# Designing a nanobody against ComFB

The target is competence protein ComFB from a Gemmatimonadota bacterium.

Target sequence: MDRRIPRRALHGHHGLDLHGRPARAGAGEGEGGGARRRGVTNVTFEVVQREYAKLRPQLPRFCGCETCRGDVLVFALNRLAPNYVSTPQGEVLVELRLDSDQEKAKLDVALLEGFRKVGLAPRCGARPVQLM

Starting nanobody, numbered sequentially along the chain: QVQLVESGGGLVQAGGSLRLSCAASGRISDDLVFGWFRQAPGKEREFVAAIIWSLGLTYYADSVKGRFTISRDNAKNTVYLQMNSLKPEDTAVYYCAAFDMADFSESASDAAYWGQGTQVTVSS

Folding the sequences together gives this model.
Amino acid sequence: MDRRIPRRALHGHHGLDLHGRPARAGAGEGEGGGARRRGVTNVTFEVVQREYAKLRPQLPRFCGCETCRGDVLVFALNRLAPNYVSTPQGEVLVELRLDSDQEKAKLDVALLEGFRKVGLAPRCGARPVQLM
Amino acid sequence: QVQLVESGGGLVQAGGSLRLSCAASGRISDDLVFGWFRQAPGKEREFVAAIIWSLGLTYYADSVKGRFTISRDNAKNTVYLQMNSLKPEDTAVYYCAAFDMADFSESASDAAYWGQGTQVTVSS
């Protein structure tokens, strides 16, 4: 394991294991800046979250609450190929591949479609908007 | 339907500049992504640059970053490719393409509309 590389995690379970639970004790897993928890990480999810944060300010009429954010992320992730990795080296290699502009365009387009669809019918009750 | 017509190609010396235009006509919606692709003889068509029409976000192949700039003019429904510091390796037929955003998830073959292409030749 064990280098100082940036790490992020989508948590799965387990346990044993992995991420998105850096504040958890017990069954297994965490994240954050320094140490990497064991387990399986979906690098596509990590990158899509970062791209959401970059795009969101450019769409000021979008609601932006956690419900709407989650719906946009789900929409985009279900249209994108996952990239599961189990090692920090695998994570770095996938992040480099996804950092090309052509790959970034695919991620951004999937997110923008999600913003458009969620904005037309927000589950949170916000006023529908036609963003594009 | 969208029709795309490229113009502005020609012969230019290495180190020179050229500006390509892609005039779009028909039903232009805010959910289109426009791109430039190029194909040299005997080679596969390759991505050059793209712009998301509604937000103006731009994307470039590594080989052209810093030298080429894609832009748009909403009033003229036109996408431009400003090509600076041209090299002989940039010689190719340049194609404008448009993608519906919902279909832009895989490759250049997902383009809904293509122009006929314009030749760019860079002499050494």
């Amino acid at each position: 394991m064990d280098r100082r590389i940036p790490r992020r995690a989508l948590h799965g379970h387990h346990g044993l294991d992995l991420h998105g639970r850096p504040a958890r004790a017990g069954a297994g897993e965490g994240e954050g800046g320094g140490a990497r928890r064991r387990g399986v990480t979906n690098v596509t999810f990590e990158v899509v979250q970062r791209e959401y944060a970059k795009l969101r300010p450019q769409l000021p009429r979008f609601c932006g609450c956690e419900t709407c954010r989650g719906d946009v992320l789900v929409f985009a992730l279900n249209r994108l190929a996952p990239n599961y990795v189990s090692t920090p080296q695998g994570e770095v290699l996938v992040e480099l591949r996804l950092d090309s502009d052509q790959e970034k365009a695919k991620l951004d387009v999937a997110l923008l479609e999600g913003f458009r669809k969620v904005g037309l019918a927000p589950r949170c009750g916000a006023r529908p908007v036609q963003l594009m | 339907q969208v029709q795309l017509v490229e113009s502005g190609g020609g012969l230019v010396q290495a180190g020179g500049s050229l500006r390509l235009s892609c005039a779009a006509s028909g039903r232009i919606s805010d959910d289109l992504v426009f791109g430039w692709f190029r194909q040299a003889p005997g080679k596969e068509r390759e991505f050059v640059a793209a712009i998301i029409w509604s937000l103006g976000l731009t994307y470039y192949a590594d080989s052209v970053k810093g030298r080429f700039t894609i832009s748009r003019d909403n009033a003229k429904n036109t996408v431009y490719l400003q090509m600076n510091s041209l090299k002989p390796e940039d010689t190719a037929v340049y194609y404008c393409a448009a993608f519906d955003m919902a279909d832009f998830s895989e490759s250049a073959s997902d383009a809904a509309y293509w122009g006929q292409g314009t030749q760019v030749t860079v002499s050494s």

All structures and binding effects described here are computed predictions, not measurements.

## Tyr59→Trp

Problem: The binder's Tyr59, in CDR2, packs against target Asp101, Lys104, Ala105 and Asp108, and hydrogen-bonds to Asp108. What does tryptophan do here?

Solution: Computed binding goes down sharply, and the candidate has no reliable pose. Tryptophan is bulkier and lacks the hydroxyl, so it probably cannot reproduce tyrosine's fit and hydrogen bond. The starting design remains the parent sequence.

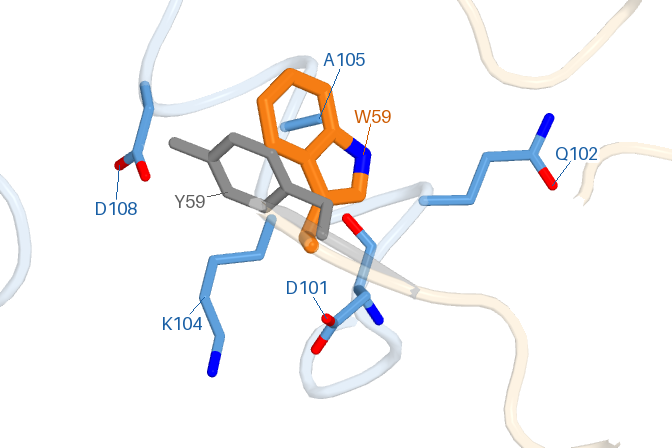
Tyr59→Trp laid onto the parent's pose near target Asp101, Lys104, Ala105 and Asp108, with the old side chain gray, the new one orange and target residues blue. Only one of the repeated predictions is pictured each time, with dashes for its possible hydrogen bonds; the description keeps to bonds found in a majority of the models.

## Ser54→Asp/Phe104→Glu

Problem: The binder's Ser54, in CDR2, grazes target Met132, while Phe104, in CDR3, rests on target Ala105 and Val109. How do two acidic replacements fare?

Solution: The predicted loss is large, with no dependable placement on the target. Putting a charge against nonpolar Ala105 and Val109 is a plausible cause, though either change could be responsible.

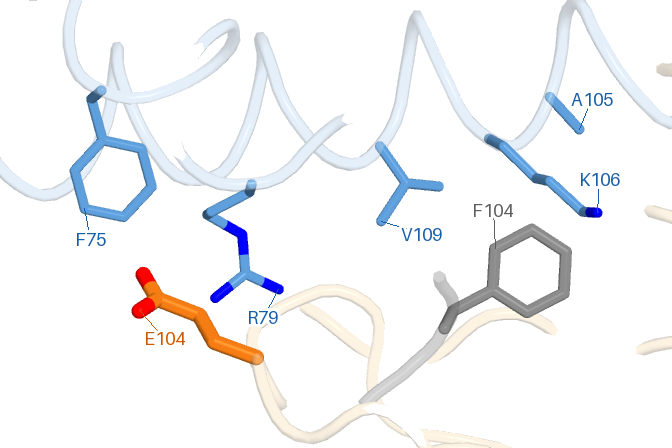
Phe104→Glu laid onto the parent's pose near target Ala105, Lys106 and Val109.

## Met101→Arg/Glu106→Lys

Problem: In the binder's CDR3, Met101 lies against target Val109, Leu112 and Glu113, and Glu106 just brushes target Lys106. What happens when both become basic?

Solution: Predicted affinity is far lower, and the complex cannot be modelled with confidence. Arginine might pair with target Glu113, but it also brings charge to a largely hydrophobic patch, and the new lysine may repel target Lys106.

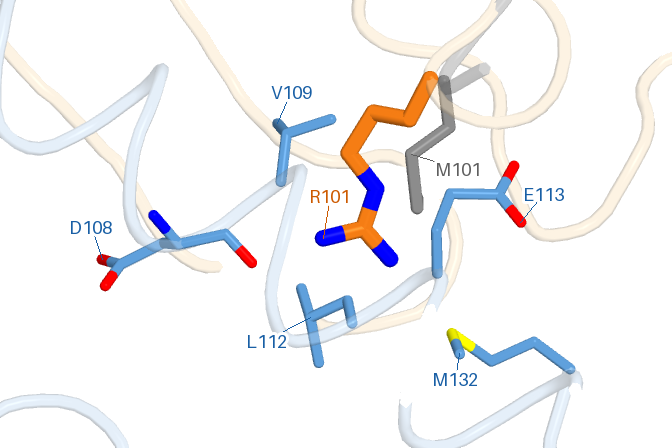
Met101→Arg laid onto the parent's pose near target Val109, Leu112, Glu113 and Met132.

## Leu55→Lys

Problem: The binder's Leu55, in CDR2, sits against target Leu59 and Leu112. What is the effect of lysine?

Solution: This change is expected to reduce affinity greatly, and no convincing pose emerges. The target's leucines offer nothing to compensate a charged amine for the water it would lose on binding, which may explain the result.

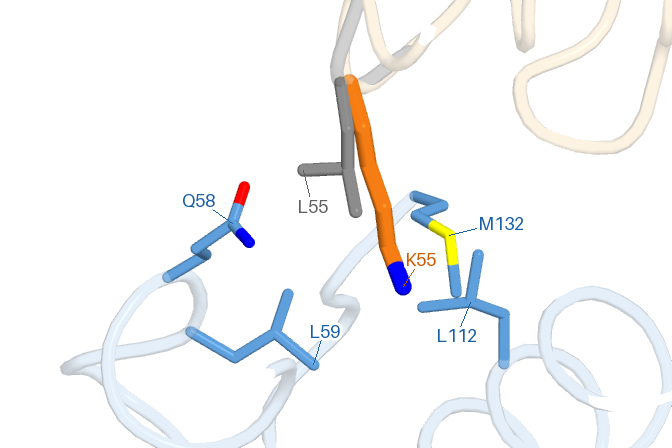
Leu55→Lys laid onto the parent's pose near target Gln58, Leu59, Leu112 and Met132.

## Met101→Leu/Asp103→Lys

Problem: The binder's Met101 contacts target Val109, Leu112 and Glu113, whereas nearby Asp103 has no lasting contact. How do leucine and lysine compare?

Solution: The candidate is a far better predicted binder and becomes the parent sequence. Leu101 packs against target Leu112 and Met132, while Lys103 stays clear of the target. The binder's Phe47 leaves target Gln102, and its Ile52 leaves target Leu112. Less flexible than methionine, leucine may settle onto this nonpolar patch more cheaply, but the charge reversal at 103 could also contribute.

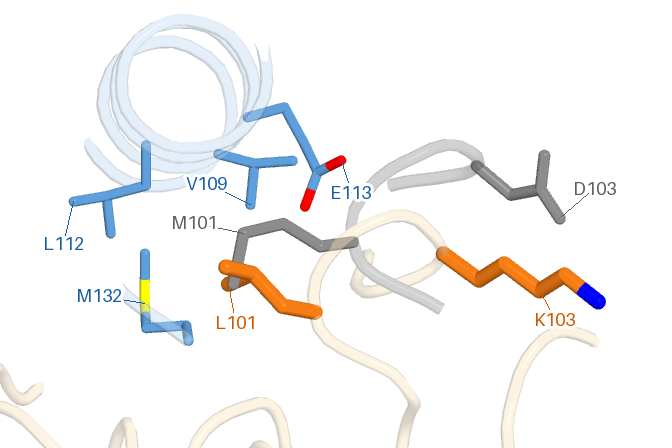
Met101→Leu/Asp103→Lys with target Val109, Leu112, Glu113 and Met132.

## Tyr59→Ile

Problem: In the new parent sequence, Tyr59 lies along target Lys104, Ala105 and Asp108, still hydrogen-bonding to Asp108. What follows from isoleucine?

Solution: Computed binding goes down steeply, leaving the pose uncertain. Isoleucine has neither a flat ring nor a hydroxyl, so hydrophobicity alone seems insufficient on this partly charged surface.

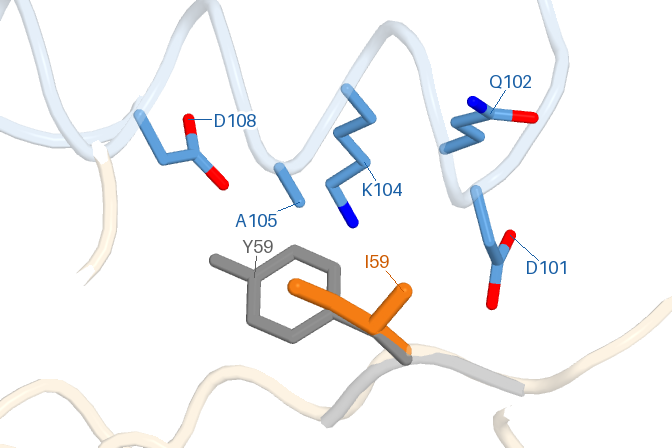
Tyr59→Ile laid onto the parent's pose near target Lys104, Ala105 and Asp108.

## Leu101→Phe

Problem: The binder's Leu101 touches target Leu112 and Met132. How does an aromatic ring compare?

Solution: Predicted affinity is lower. Phe101 keeps those partners and adds target Val109 and Glu113. Elsewhere, binder Phe47, Ile52 and Phe104 gain contacts, but Ala102 loses target Glu113 and Glu106 loses target Gln102. The ring may shift CDR3 out of a better arrangement despite touching more of the target.

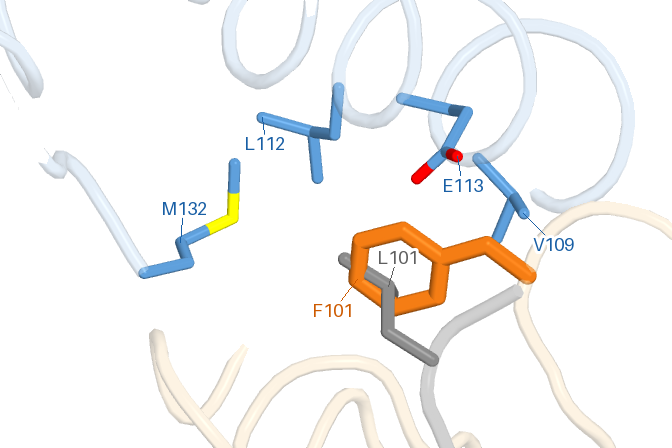
Leu101→Phe with target Val109, Leu112, Glu113 and Met132.

## Leu55→Tyr

Problem: The binder's Leu55 now rests on target Leu112. What does tyrosine do in its place?

Solution: The result is a large predicted loss, although Tyr55 reaches target Leu59 and Met132 as well as Leu112. The contacts do not explain this. Together with the lysine result, it suggests that the site prefers a compact, wholly nonpolar side chain.

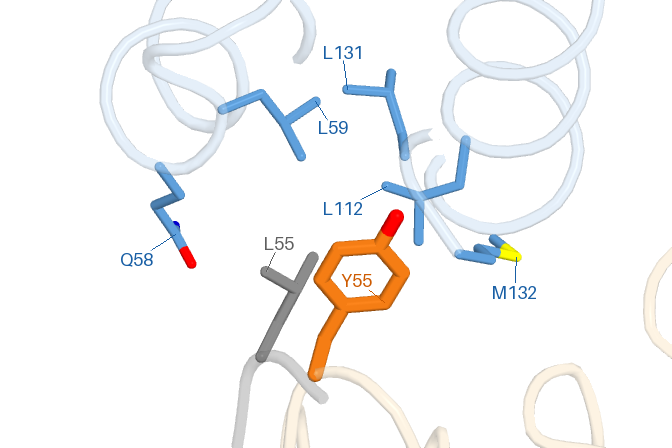
Leu55→Tyr with target Leu59, Leu112 and Met132.

## Ser54→Asp/Thr58→Asn

Problem: In the binder's CDR2, Ser54 only skims target Met132, and Thr58 only skims target Asp101. What comes of aspartate and asparagine at these positions?

Solution: The candidate is a much poorer predicted binder. Asp54 has no steady partner, and Asn58 still just grazes target Asp101. Binder Leu57 gains contact with target Leu55, and binder Glu106 a hydrogen bond to target Gln102. Both candidates carrying Asp54 fare badly, hinting that charge is unwelcome there, but neither tests it alone.

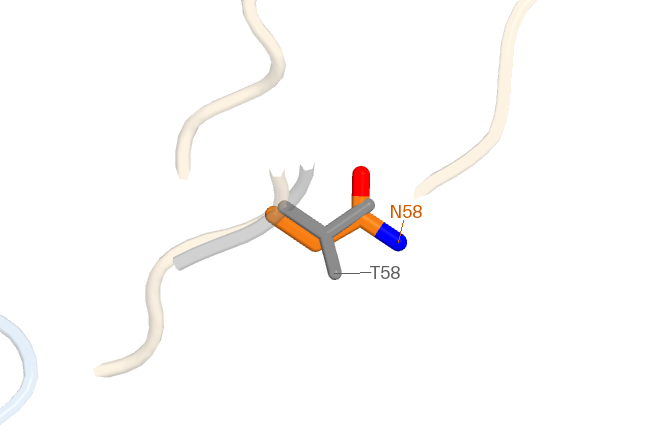
Thr58→Asn, with no target residue close enough to be drawn.

## Ser54→Val/Leu101→Trp

Problem: The binder's Ser54 is at the edge of target Met132, and Leu101 packs against target Leu112 and Met132. What do valine and tryptophan bring?

Solution: The pair is expected to reduce affinity substantially. Val54 remains marginal. Trp101 spreads over target Val109, Leu112, Glu113 and Met132 and hydrogen-bonds to Glu113, while binder Ile52 regains target Leu112. As with phenylalanine, the ring may be too bulky, though valine's share is unknown.

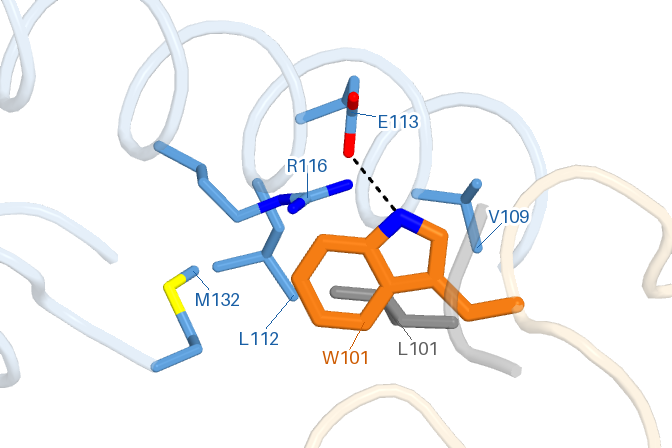
Leu101→Trp with target Val109, Leu112, Glu113 and Met132.

## Leu101→Ile

Problem: How does isoleucine compare with its isomer, the binder's Leu101, against target Leu112 and Met132?

Solution: Predicted affinity is much lower. Ile101 touches target Val109 and Leu112 but misses Met132, and binder Ile52 returns to target Leu112. Since the isomers are equal in size, shape is the likely issue: branching next to the backbone may restrict the loop or misdirect the side chain.

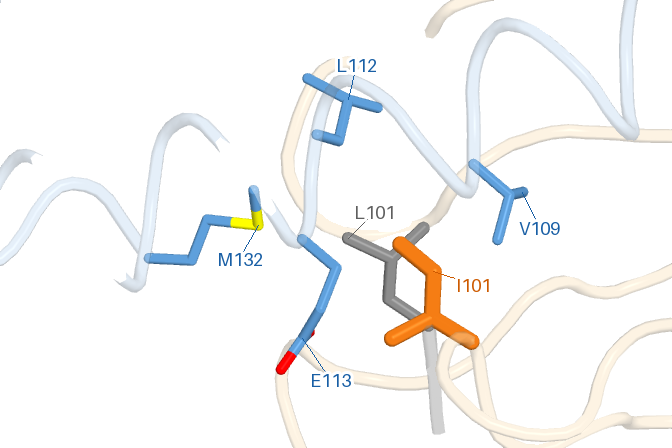
Leu101→Ile with target Val109, Leu112, Glu113 and Met132.

## Tyr59→Gln/Ala102→Leu

Problem: The binder's Tyr59 covers target Lys104, Ala105 and Asp108, hydrogen-bonding to the last, and Ala102 in CDR3 touches target Glu113. How do glutamine and leucine fare?

Solution: Computed binding goes down heavily, and no trustworthy pose is found. Glutamine can donate a hydrogen bond but lacks tyrosine's broad packing face. Losing Tyr59 could be explanation enough, so little can be concluded about Leu102.

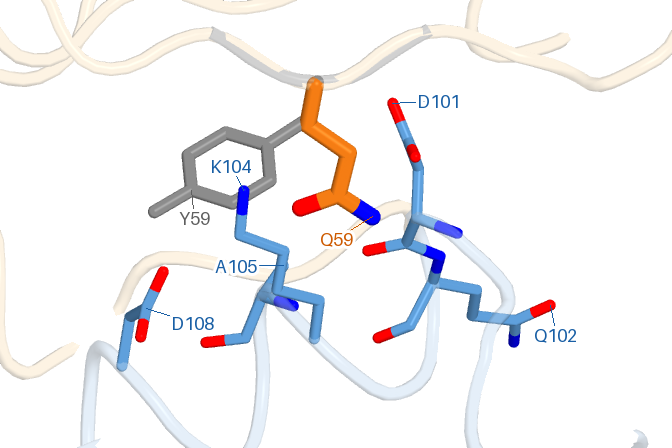
Tyr59→Gln laid onto the parent's pose near target Lys104, Ala105 and Asp108.

## Ser54→Ile/Ser107→Asn

Problem: The binder's Ser54 hardly reaches target Met132, and Ser107 in CDR3 has no consistent partner. What happens with isoleucine and asparagine?

Solution: There is a predicted gain, and both changes enter the parent sequence. Ile54 packs against target Leu131 and Met132, while Asn107 makes no steady contact. CDR2 also resettles: binder Ile52 meets target Leu112, binder Leu55 trades target Leu112 for Gln58, and binder Leu57 meets target Leu55. Added nonpolar packing may help, but neither change is isolated.

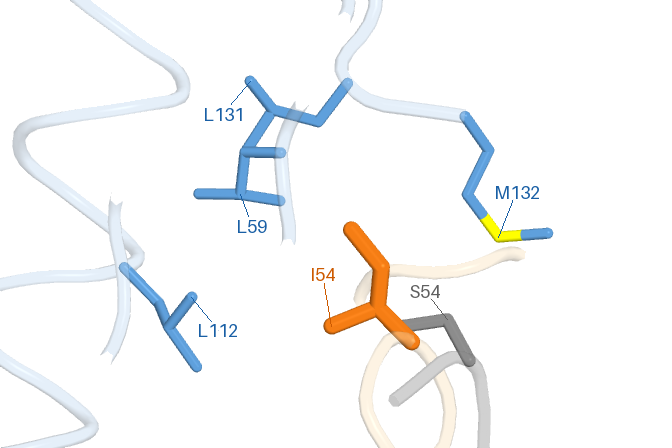
Ser54→Ile with target Leu59, Leu112, Leu131 and Met132.

## Phe104→Tyr

Problem: The binder's Phe104 lies on target Ala105 and Val109. What does adding a hydroxyl do?

Solution: Predicted affinity is about the same, so the parent sequence keeps phenylalanine. Tyr104 holds on to target Val109 but not Ala105. The ring presumably supplies the useful packing, with the hydroxyl adding no evident benefit.

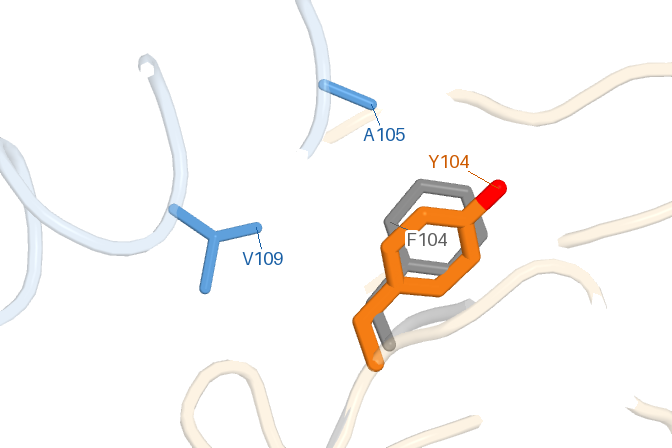
Phe104→Tyr with target Ala105 and Val109.

## Glu106→Phe

Problem: The binder's Glu106 packs against target Gln102. What is the effect of exchanging this acid for an aromatic ring?

Solution: The change is expected to enhance affinity and is carried forward. Phe106 lies against both target Asp101 and Gln102, while a contact between binder Leu101 and target Glu113 drops away. The ring probably offers a broader packing surface, and removing a negative charge near target Asp101 may also help.

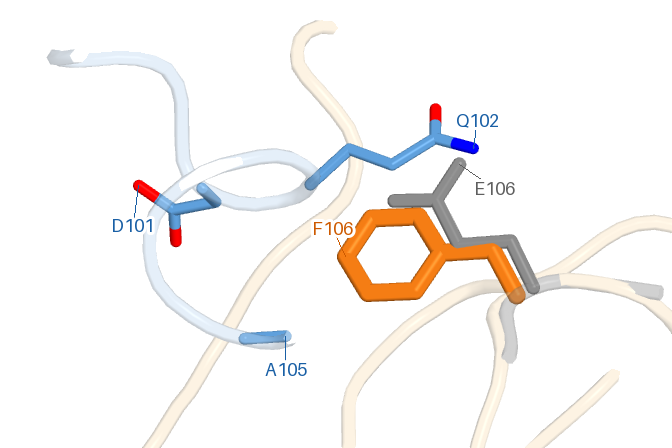
Glu106→Phe with target Asp101, Gln102 and Ala105.

## Ile54→Ser/Ala102→Ser

Problem: In the current parent sequence, Ile54 rests on target Met132 and Ala102 on target Glu113. What if both become serine?

Solution: Computed binding is essentially unchanged, and the parent sequence stays. Ser54 only grazes target Met132, while Ser102 keeps target Glu113. The earlier CDR2 shift reverses: binder Leu55 returns from target Gln58 to Leu112, and binder Ile52 and Leu57 lose target Leu112 and Leu55, respectively. Ile54 therefore looks dispensable here, unless Ser102 offsets its removal.

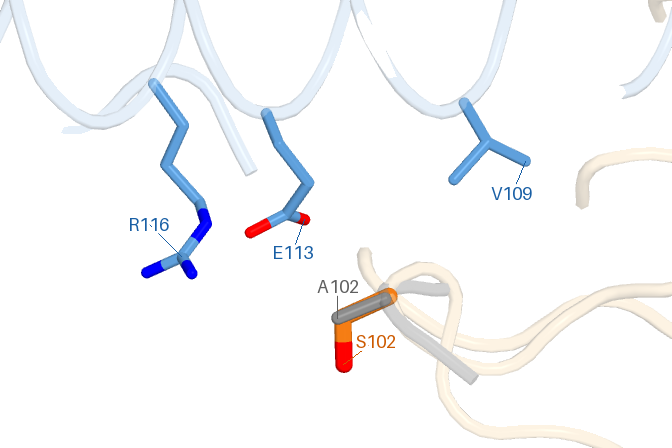
Ala102→Ser with target Val109, Glu113 and Arg116.

## Leu57→Trp/Leu101→Ile

Problem: The binder's Leu57, in CDR2, contacts target Leu55 and Asp108, and Leu101 contacts target Leu112 and Met132. How do tryptophan and isoleucine fare together?

Solution: The candidate is a poorer predicted binder. Trp57 spans target Glu51, Leu55, Gln58, Lys104 and Asp108, hydrogen-bonding to Gln58, but Ile101 retains only target Leu112. The binder's Asp30 and Asp31, in CDR1, lose target Met132, and binder Leu55 takes over from Ile52 on target Leu112. Ile101 alone gave a large predicted loss earlier, so it may be responsible, leaving the value of Trp57 unresolved.

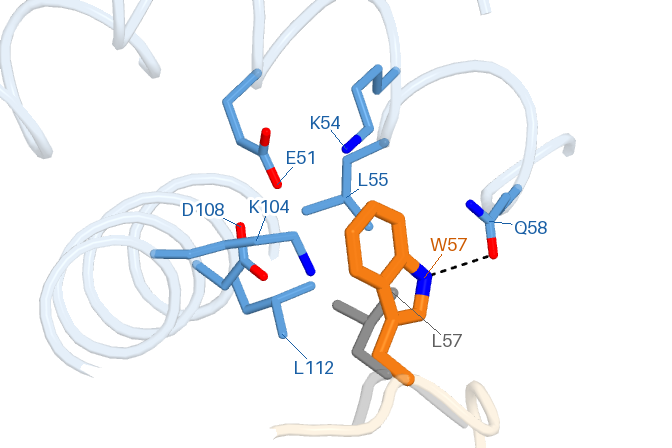
Leu57→Trp with target Glu51, Leu55, Gln58, Lys104 and Asp108.

## The final design

The best design carries Ser54→Ile/Met101→Leu/Asp103→Lys/Glu106→Phe/Ser107→Asn. Its predicted affinity is far higher than that of the starting nanobody, and its interface is modelled with confidence.

Final sequence: QVQLVESGGGLVQAGGSLRLSCAASGRISDDLVFGWFRQAPGKEREFVAAIIWILGLTYYADSVKGRFTISRDNAKNTVYLQMNSLKPEDTAVYYCAAFDLAKFSFNASDAAYWGQGTQVTVSS

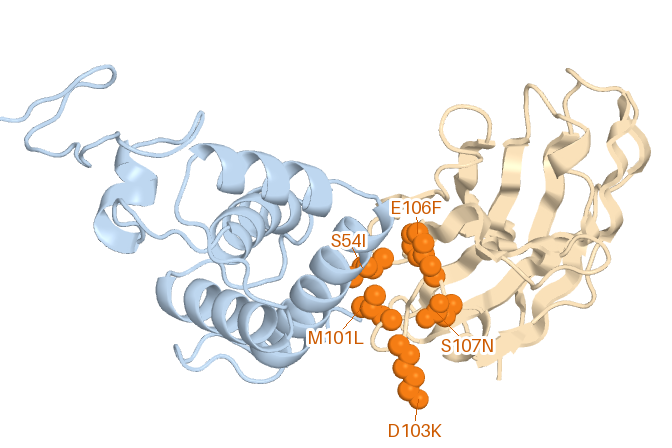
The whole final complex, with the target pale blue, the binder pale orange and the side chains that differ from the start as orange spheres.

## What ComFB wants from a binder

The predictions favor a binder that covers the target's helical stretch from Asp101 to Glu113 and reaches Met132. At the polar end, they favor tyrosine at binder position 59, whose ring packs along the helix while its hydroxyl can bond to target Asp108. Nearby, target Asp101 forms a hydrogen bond with the backbone of binder Tyr60 and a salt bridge with binder Lys65, though neither position is varied. Phenylalanine is preferred to glutamate at binder position 106, against target Asp101 and Gln102.

On the nonpolar side, the predictions favor leucine at binder position 101, against target Leu112 and Met132, and leucine at binder position 55. Binder position 104 accepts phenylalanine or tyrosine over target Val109. Isoleucine or serine appears workable at binder position 54, and the individual value of Lys103 and Asn107 is unknown.

The predictions argue against replacing binder Tyr59, putting aromatic rings or isoleucine at 101, and putting lysine or tyrosine at 55. Less certainly, they disfavor charge at binder positions 54, 101 and 104. Larger side chains often touch more of this target yet give lower predicted affinity, so fit appears to matter more than reach.